Side chains at the interface of a nanobody and a DUF3820 protein

The starting design is a nanobody (VHH) that sits against loop and helix residues of its target, a bacterial DUF3820 family protein.

Target sequence: MQQPNPEILKELVIAQMPFGKYKGRILCDLPAYYLEWFAAKGFPEGKLGMQLATLYEIKTNGLGEILEGLKKLR

Starting nanobody: EVQLVESGGGLVQPGGSLTLSCAASGFTVSSYEMAWYRQAPGKKRELVAGISDAGYTYYMDSVKGRFTISRDNAKNSVYLQMNSLRAEDTAVYYCARARYLGFGVDDVDHWGQGTLVTVSS

Predicted starting complex, target first:
């Protein structure tokens, strides 16, 4: 697995979902089933889609502790 | 009273294009998440594309690069430009006002009447 860009990872624990059921929630705190929905149907275009896809990969590869560490540094 | 009126459906050959329109009344389209759903014979109604109140767009993977959702706030209308149409795109297309984009039909609070798109040679 390639190591993600640290700046991208930091944004996952800061940026908020801009629309939908979880509008306003920090991206890394989105429920897994919501990310799975996007993975099955398609991620949004642009930066948000890349962020959600990266988050999905982190969680499905068992790397969630990286996100928890980053939350403590915010 | 909230109303959504679709138009623009019809018969088209594979590879063809259609533009669907949804004229809204009783509310401001830019204040809601708006979407197009479709229902093929014998299948469940499914989300095709959506546009959030802030203007974020979302598409099913099967239509990405072929379909474009847009809105015109001055005309209080939502559009779906459909290009490179395929037989599997044959369905009744519905304009929808949603509380939230994403999950199935339970998040829709108003539906239009539907407009039929048939892709056949």
């Amino acid at each position: 697995m390639q190591q993600p860009n640290p700046e991208i990872l930091k944004e996952l624990v800061i940026a908020q979902m801009p629309f939908g059921k979880y509008k306003g929630r920090i991206l890394c705190d989105l429920p897994a089933y919501y990310l799975e929905w996007f993975a099955a149907k398609g991620f949004p275009e642009g930066k948000l889609g890349m962020q959600l896809a990266t988050l999905y990969e982190i969680k499905t590869n068992g790397l969630g502790e990286i996100l928890e560490g980053l939350k403590k540094l915010r | 009273e909230v109303q959504l009126v679709e138009s623009g459906g019809g018969l088209v050959q594979p590879g063809g294009s259609l533009t669907l329109s949804c004229a809204a009344s009783g509310f401001t389209v830019s204040s809601y998440e708006m979407a197009w759903y479709r229902q093929a014979p014998g299948k469940k109604r499914e989300l095709v594309a959506g546009i959030s109140d802030a203007g974020y767009t979302y598409y099913m993977d099967s239509v990405k690069g072929r379909f474009t959702i847009s809105r015109d706030n001055a005309k209080n209308s939502v559009y779906l430009q459909m290009n490179s149409l395929r037989a599997e795109d044959t369905a009744v297309y519905y304009c929808a006002r949603a509380r939230y984009l994403g999950f199935g039909v339970d998040d829709v609070d108003h539906w239009g009447q539907g407009t039929l798109v048939t892709v056949s040679s």

All structures and outcomes here are computed, and none has been measured. Numbering is sequential along each chain and follows no antibody scheme.

The binder's Ser52, Tyr56 and Leu101 gather around target Phe19. Nearby, binder Glu33 hydrogen-bonds to the backbone of target Gly20, binder Tyr100 lies against target Gly20 and Lys21, and binder Asp53 forms a salt bridge with target Lys23. Binder Tyr58 rests on target Phe38 and Pro44, and binder Phe103 on target Trp37. From the nanobody's framework, Asp61 and Lys64 hydrogen-bond to the target's backbone.

Candidate 1. Problem: What does p.Phe103Tyr, which adds a hydroxyl to a CDR3 ring, do to the design? Solution: It ranks worse, and the start remains the baseline. Phenylalanine lies against target Trp37, but the tyrosine variant cannot be placed reliably, so there are no new contacts to explain the result.

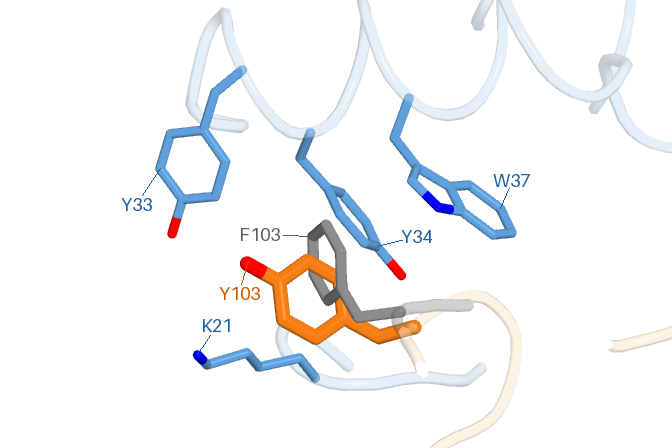
The p.Phe103Tyr site, with the old side chain in gray, the new one in orange, and target Lys21, Tyr33, Tyr34 and Trp37 in blue. Only one of the repeated predictions is pictured each time, with dashes for its possible hydrogen bonds; the discussion ignores those that don't recur across predictions.

Candidate 2. Problem: How does p.Thr57Lys + p.Tyr58Leu, a change to two CDR2 neighbours, compare? Solution: The pair ranks better and becomes the baseline. Thr57 has no lasting contact, while lysine grazes target Pro44 and Glu45. Leu58 keeps the tyrosine's contacts with target Phe38 and Pro44, and binder Phe103 now reaches target Phe38 and Lys41 as well as Trp37. The smaller leucine may leave that ring more room, though neither mutation can be credited alone.

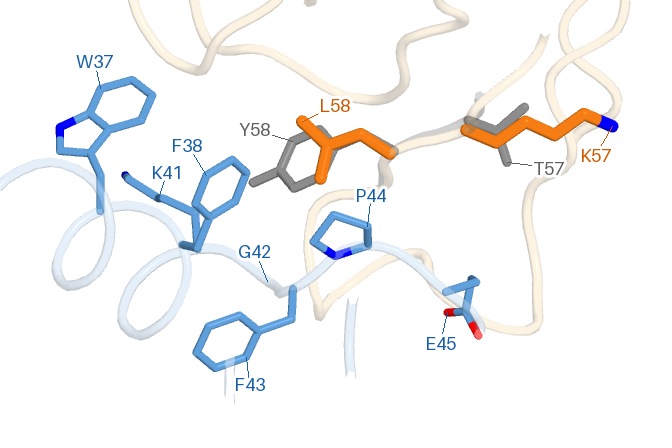
The mutations p.Thr57Lys + p.Tyr58Leu beside target Trp37, Phe38 and Lys41 through Glu45.

Candidate 3. Problem: What follows when p.Phe103Asp trades a CDR3 ring for a short acid? Solution: The mutation is predicted to diminish binding and is dropped. Aspartate forms a salt bridge with target Lys21 but gives up the ring's packing on target Trp37, Phe38 and Lys41. Binder Leu58 also leaves target Phe38 and Pro44. An exposed charge pair probably cannot repay so much lost nonpolar contact.

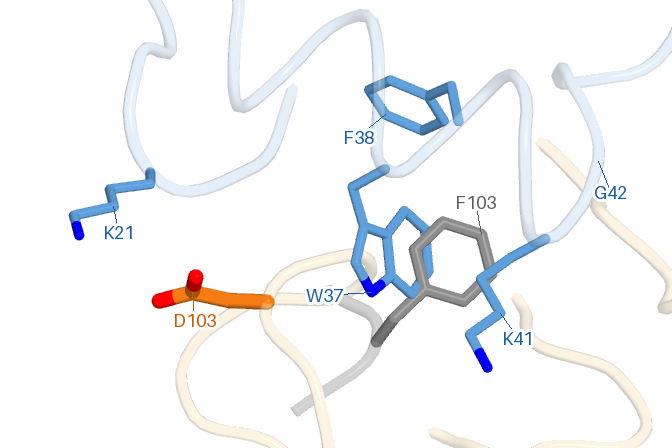
The p.Phe103Asp site with target Lys21, Trp37, Phe38, Lys41 and Gly42.

Candidate 4. Problem: How does CDR2 respond to the added bulk of p.Ser52Trp? Solution: This candidate is far inferior by the score, so serine stays. Ser52 sits against target Phe19, whereas the tryptophan variant has no dependable position on the target. The space beside Phe19 may be too tight for an indole.

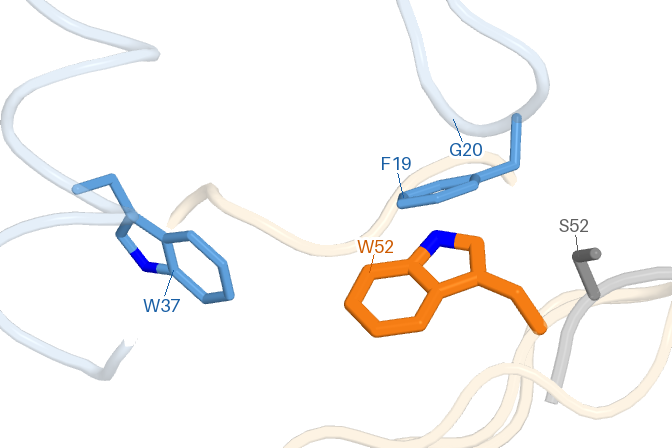
A view of p.Ser52Trp near target Phe19, Gly20 and Trp37.

Candidate 5. Problem: What happens when p.Tyr100Phe removes a hydroxyl from CDR3? Solution: The design is predicted to bind more weakly, and the baseline stands. Either ring covers target Gly20 and Lys21, so the local contacts do not explain the difference. Farther off, binder Phe103 loses target Trp37, Phe38 and Lys41, while binder Leu47 and Leu58 meet Trp37. That rearrangement may be the cost.

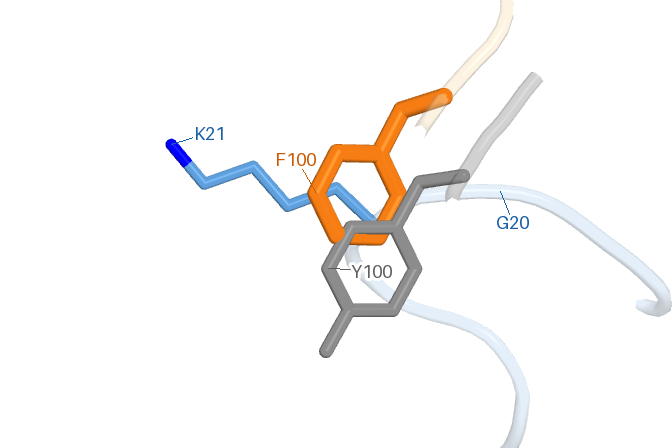
The p.Tyr100Phe site with target Gly20 and Lys21.

Candidate 6. Problem: With Lys57 and Leu58 in the binder, how does p.Phe103Tyr fare? Solution: Here it is predicted to boost binding, and it joins the baseline. Tyrosine keeps the phenylalanine's contacts with target Trp37, Phe38 and Lys41. Binder Lys57 gains a backbone-to-backbone hydrogen bond with target Glu45, and binder Val105 settles against target Lys21 and Tyr34. The same mutation ranks worse in the starting design, so its value depends on the CDR2 pair, perhaps because positions 58 and 103 share the surface around target Phe38.

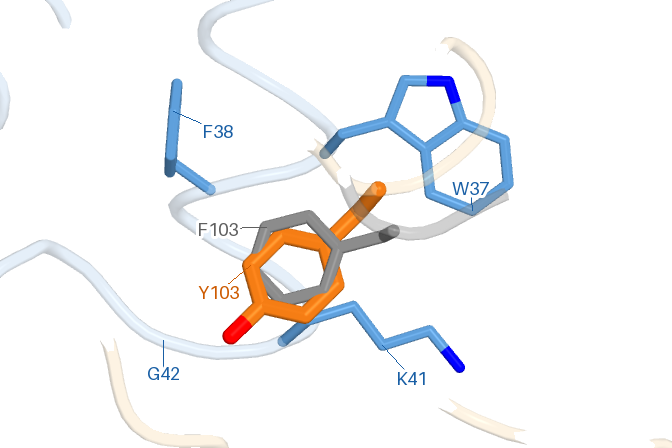
The mutation p.Phe103Tyr among target Trp37, Phe38, Lys41 and Gly42.

Candidate 7. Problem: What comes of p.Ser52Val + p.Val105Ser, which exchanges side chains between CDR2 and CDR3? Solution: It ranks far worse, and neither mutation is kept. Val52 still touches target Phe19, but binder Glu33 and Leu101 no longer do. Ser105 lacks the valine's contacts with target Lys21 and Tyr34. Crowding by a branched residue at 52 and lost packing at 105 are both plausible causes, and this pair cannot separate them.

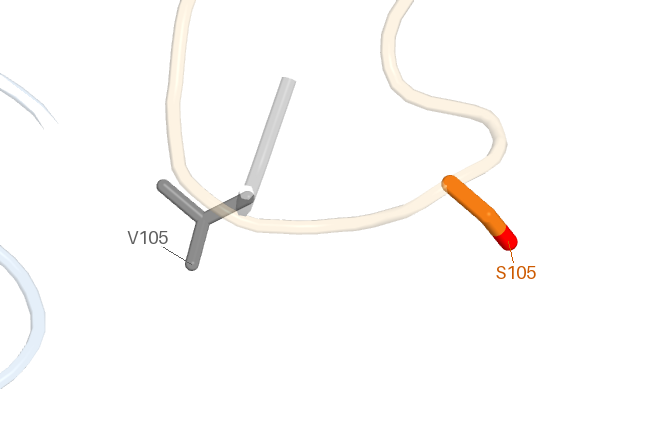
The p.Val105Ser site, with the old binder laid onto the new pose and no target residue near enough to draw.

Candidate 8. Problem: Where does p.Glu33Leu + p.Leu101Thr, in CDR1 and CDR3, leave the design? Solution: It is predicted to bind far more weakly and is set aside. In the baseline both residues touch target Phe19, and Glu33 hydrogen-bonds to the backbone of target Gly20. The variant's placement is uncertain. A leucine side chain cannot make that bond, and threonine offers less nonpolar surface, so either could be responsible.

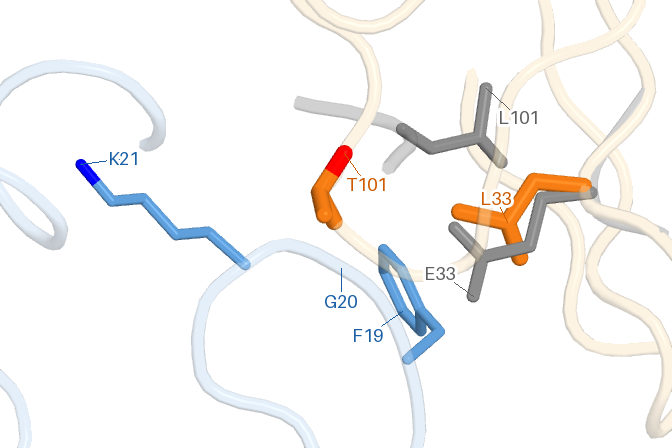
The p.Glu33Leu + p.Leu101Thr variant laid onto the earlier design's pose, with target Phe19, Gly20 and Lys21.

Candidate 9. Problem: What is the effect of putting an imidazole in CDR2 with p.Leu58His? Solution: The candidate ranks far worse, so leucine remains. Leu58 lies against target Phe38 and Pro44, and no trustworthy arrangement emerges with histidine. Its polar ring probably suits this greasy patch poorly.

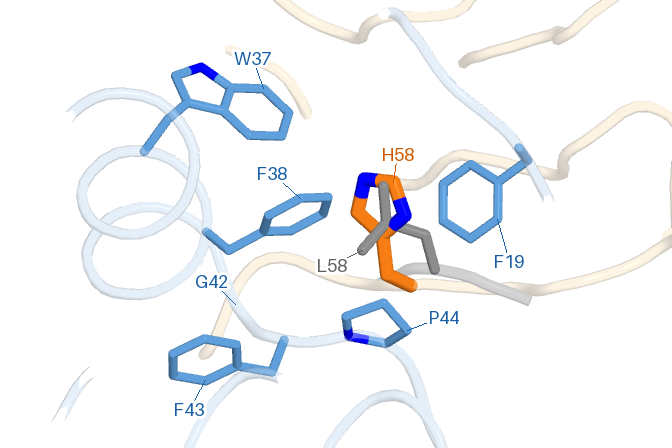
A view of p.Leu58His with target residues including Phe19, Trp37, Phe38 and Pro44.

Candidate 10. Problem: How does an amide compare with a CDR2 ring in p.Tyr56Gln? Solution: By the score it is far inferior, and the baseline is unchanged. Tyrosine touches target Pro18, Phe19 and Leu48. Glutamine keeps the latter two and hydrogen-bonds to the backbone of target Glu45, but loses Pro18, while binder Val105 leaves target Lys21 and Tyr34. A broad ring appears to be worth more here than an extra hydrogen bond.

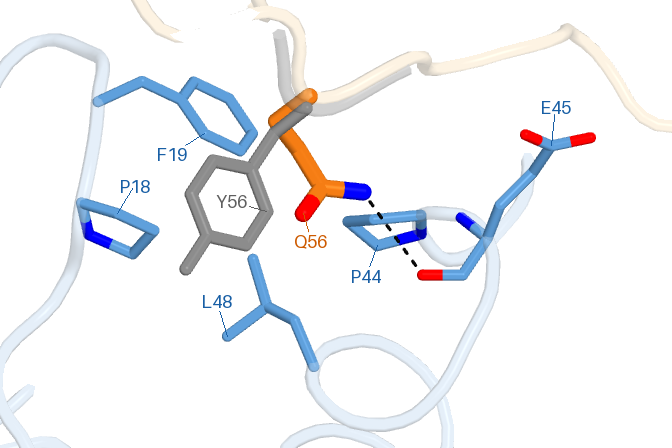
The p.Tyr56Gln site with target Pro18, Phe19, Pro44, Glu45 and Leu48.

Candidate 11. Problem: What changes when p.Gly104Asn gives a CDR3 glycine a side chain? Solution: The design is predicted to bind more tightly and becomes the baseline. Both residues only brush target Trp37. Next door, however, binder Tyr103 now touches target Gly42 and hydrogen-bonds to its backbone, although binder Val105 loses target Lys21 and Tyr34. Asparagine is less flexible than glycine and may act indirectly, by shaping the loop.

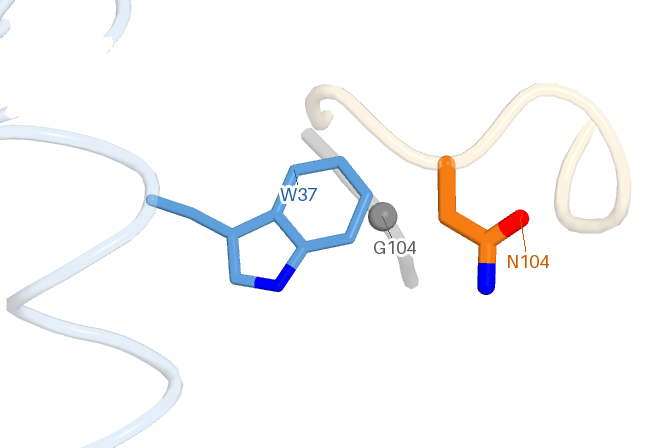
The mutation p.Gly104Asn beside target Trp37.

Candidate 12. Problem: How does p.Tyr103Gln, which puts a flexible polar chain in CDR3, rank? Solution: It ranks far worse, and tyrosine is retained. Tyr103 spans target Trp37, Phe38, Lys41 and Gly42, whereas glutamine keeps only Trp37 and loses the hydrogen bond to Gly42. Binder Leu47, Leu58 and Met60 gain contact with target Trp37, but apparently cannot replace the ring.

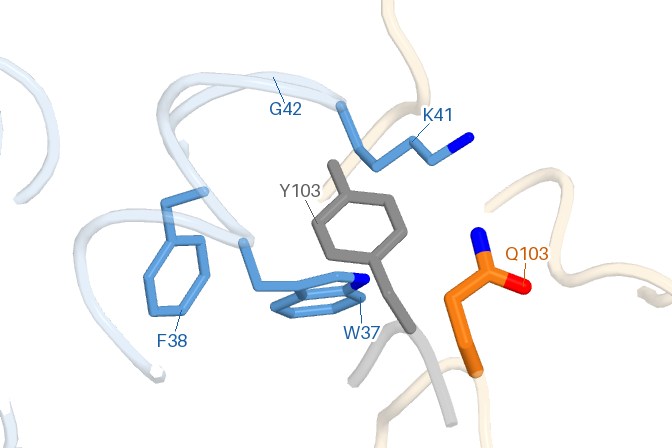
A view of p.Tyr103Gln with target Trp37, Phe38, Lys41 and Gly42.

Candidate 13. Problem: What does a larger hydrophobic surface in CDR2 bring, as in p.Leu58Trp? Solution: It is predicted to diminish binding greatly and is not kept. Leucine touches target Phe38, Phe43 and Pro44. Tryptophan reaches target Trp37, Phe38, Lys41 and Pro44 and hydrogen-bonds to the backbone of Gly42. Yet binder Tyr103 loses target Phe38, binder Glu33 loses target Phe19, and binder Lys57 loses its bond to target Glu45. The indole seems to make its contacts at the expense of the rest of the interface.

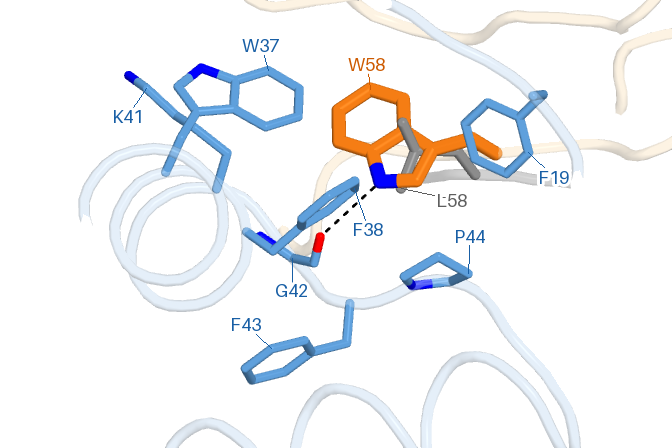
The p.Leu58Trp site with target Phe19, Trp37, Phe38 and Lys41 through Pro44.

Candidate 14. Problem: What if a shorter CDR1 acid accompanies that tryptophan, in p.Glu33Asp + p.Leu58Trp? Solution: The pair is far inferior to the baseline by the score and is dropped. Asp33 only skims target Gly20, without glutamate's hydrogen bond or its contact with target Phe19. Trp58 makes the same contacts as before, and binder Tyr103 again loses target Phe38. Since Trp58 alone ranks far worse, the aspartate's share is unclear.

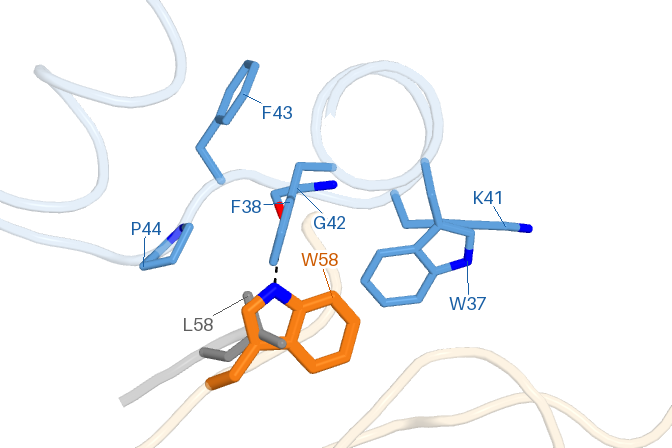
The p.Leu58Trp mutation of this pair, with target Trp37, Phe38 and Lys41 through Pro44.

Candidate 15. Problem: How does an aromatic ring serve in CDR1, with p.Glu33Tyr? Solution: Far weaker binding is predicted, so glutamate stays. Glu33 rests on target Phe19 and bonds to the backbone of target Gly20, while the variant cannot be positioned with confidence. A rigid, bulky ring may be unable to reproduce that geometry.

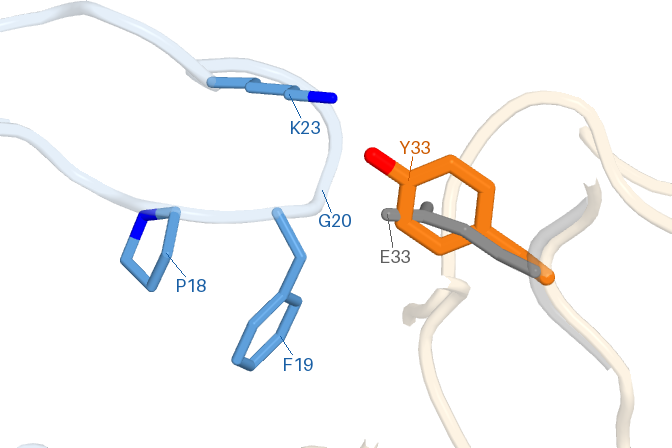
The binder's p.Glu33Tyr beside target Pro18, Phe19, Gly20 and Lys23.

Candidate 16. Problem: What results from p.Tyr100Thr, which carries a hydroxyl on a smaller CDR3 side chain? Solution: It ranks far worse, and the baseline holds. Tyrosine lies along target Gly20 and Lys21, but the threonine variant yields no reliable complex. Threonine is probably too short to cover that stretch or to put its hydroxyl where tyrosine does.

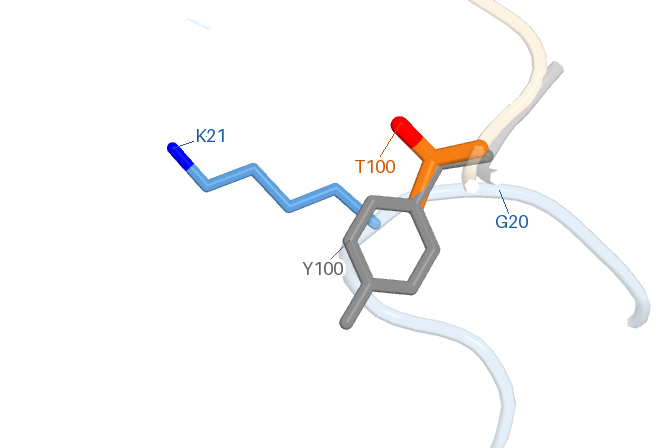
The p.Tyr100Thr site with target Gly20 and Lys21.

The best design overall is candidate 11, carrying p.Thr57Lys + p.Tyr58Leu + p.Phe103Tyr + p.Gly104Asn. It ranks far better than the start, and its interface is predicted with confidence.

Final nanobody: EVQLVESGGGLVQPGGSLTLSCAASGFTVSSYEMAWYRQAPGKKRELVAGISDAGYKLYMDSVKGRFTISRDNAKNSVYLQMNSLRAEDTAVYYCARARYLGYNVDDVDHWGQGTLVTVSS

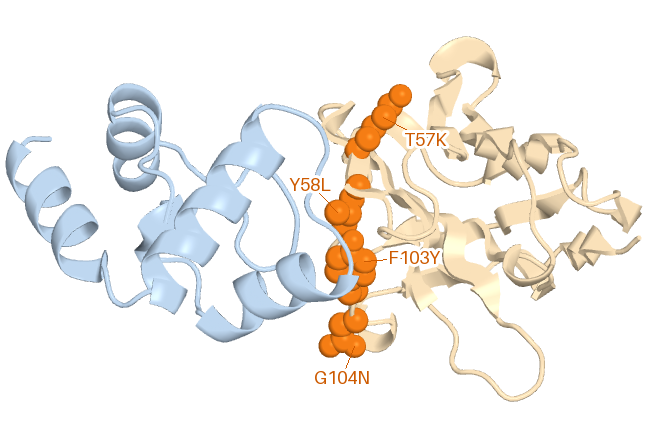
The whole final complex, with the target in pale blue, the binder in pale orange and the side chains that differ from the start as orange spheres.

What, then, does this target want from a binder? Around the target's Phe19 loop, the predictions favor glutamate at binder position 33 to reach the backbone, a small serine at 52, and tyrosines at 56 and 100. Binder Leu101 adds nonpolar contact and binder Asp53 pairs with target Lys23, though neither is varied alone.

On the target's patch from Trp37 to Pro44, they favor a compact, nonpolar leucine at binder position 58, introduced with Lys57. In that setting they prefer tyrosine at 103, which both packs and hydrogen-bonds when asparagine follows at 104. Binder Lys57, Asp61 and Lys64 line this patch with hydrogen bonds to the backbone of target Glu45, Lys41 and Phe43, respectively.

The predictions argue against bulk at binder position 52, tyrosine at 33, histidine or tryptophan at 58, and smaller polar residues in place of the rings at 56, 100 and 103. They also suggest avoiding a new salt bridge or hydrogen bond that comes at the price of the packing around it.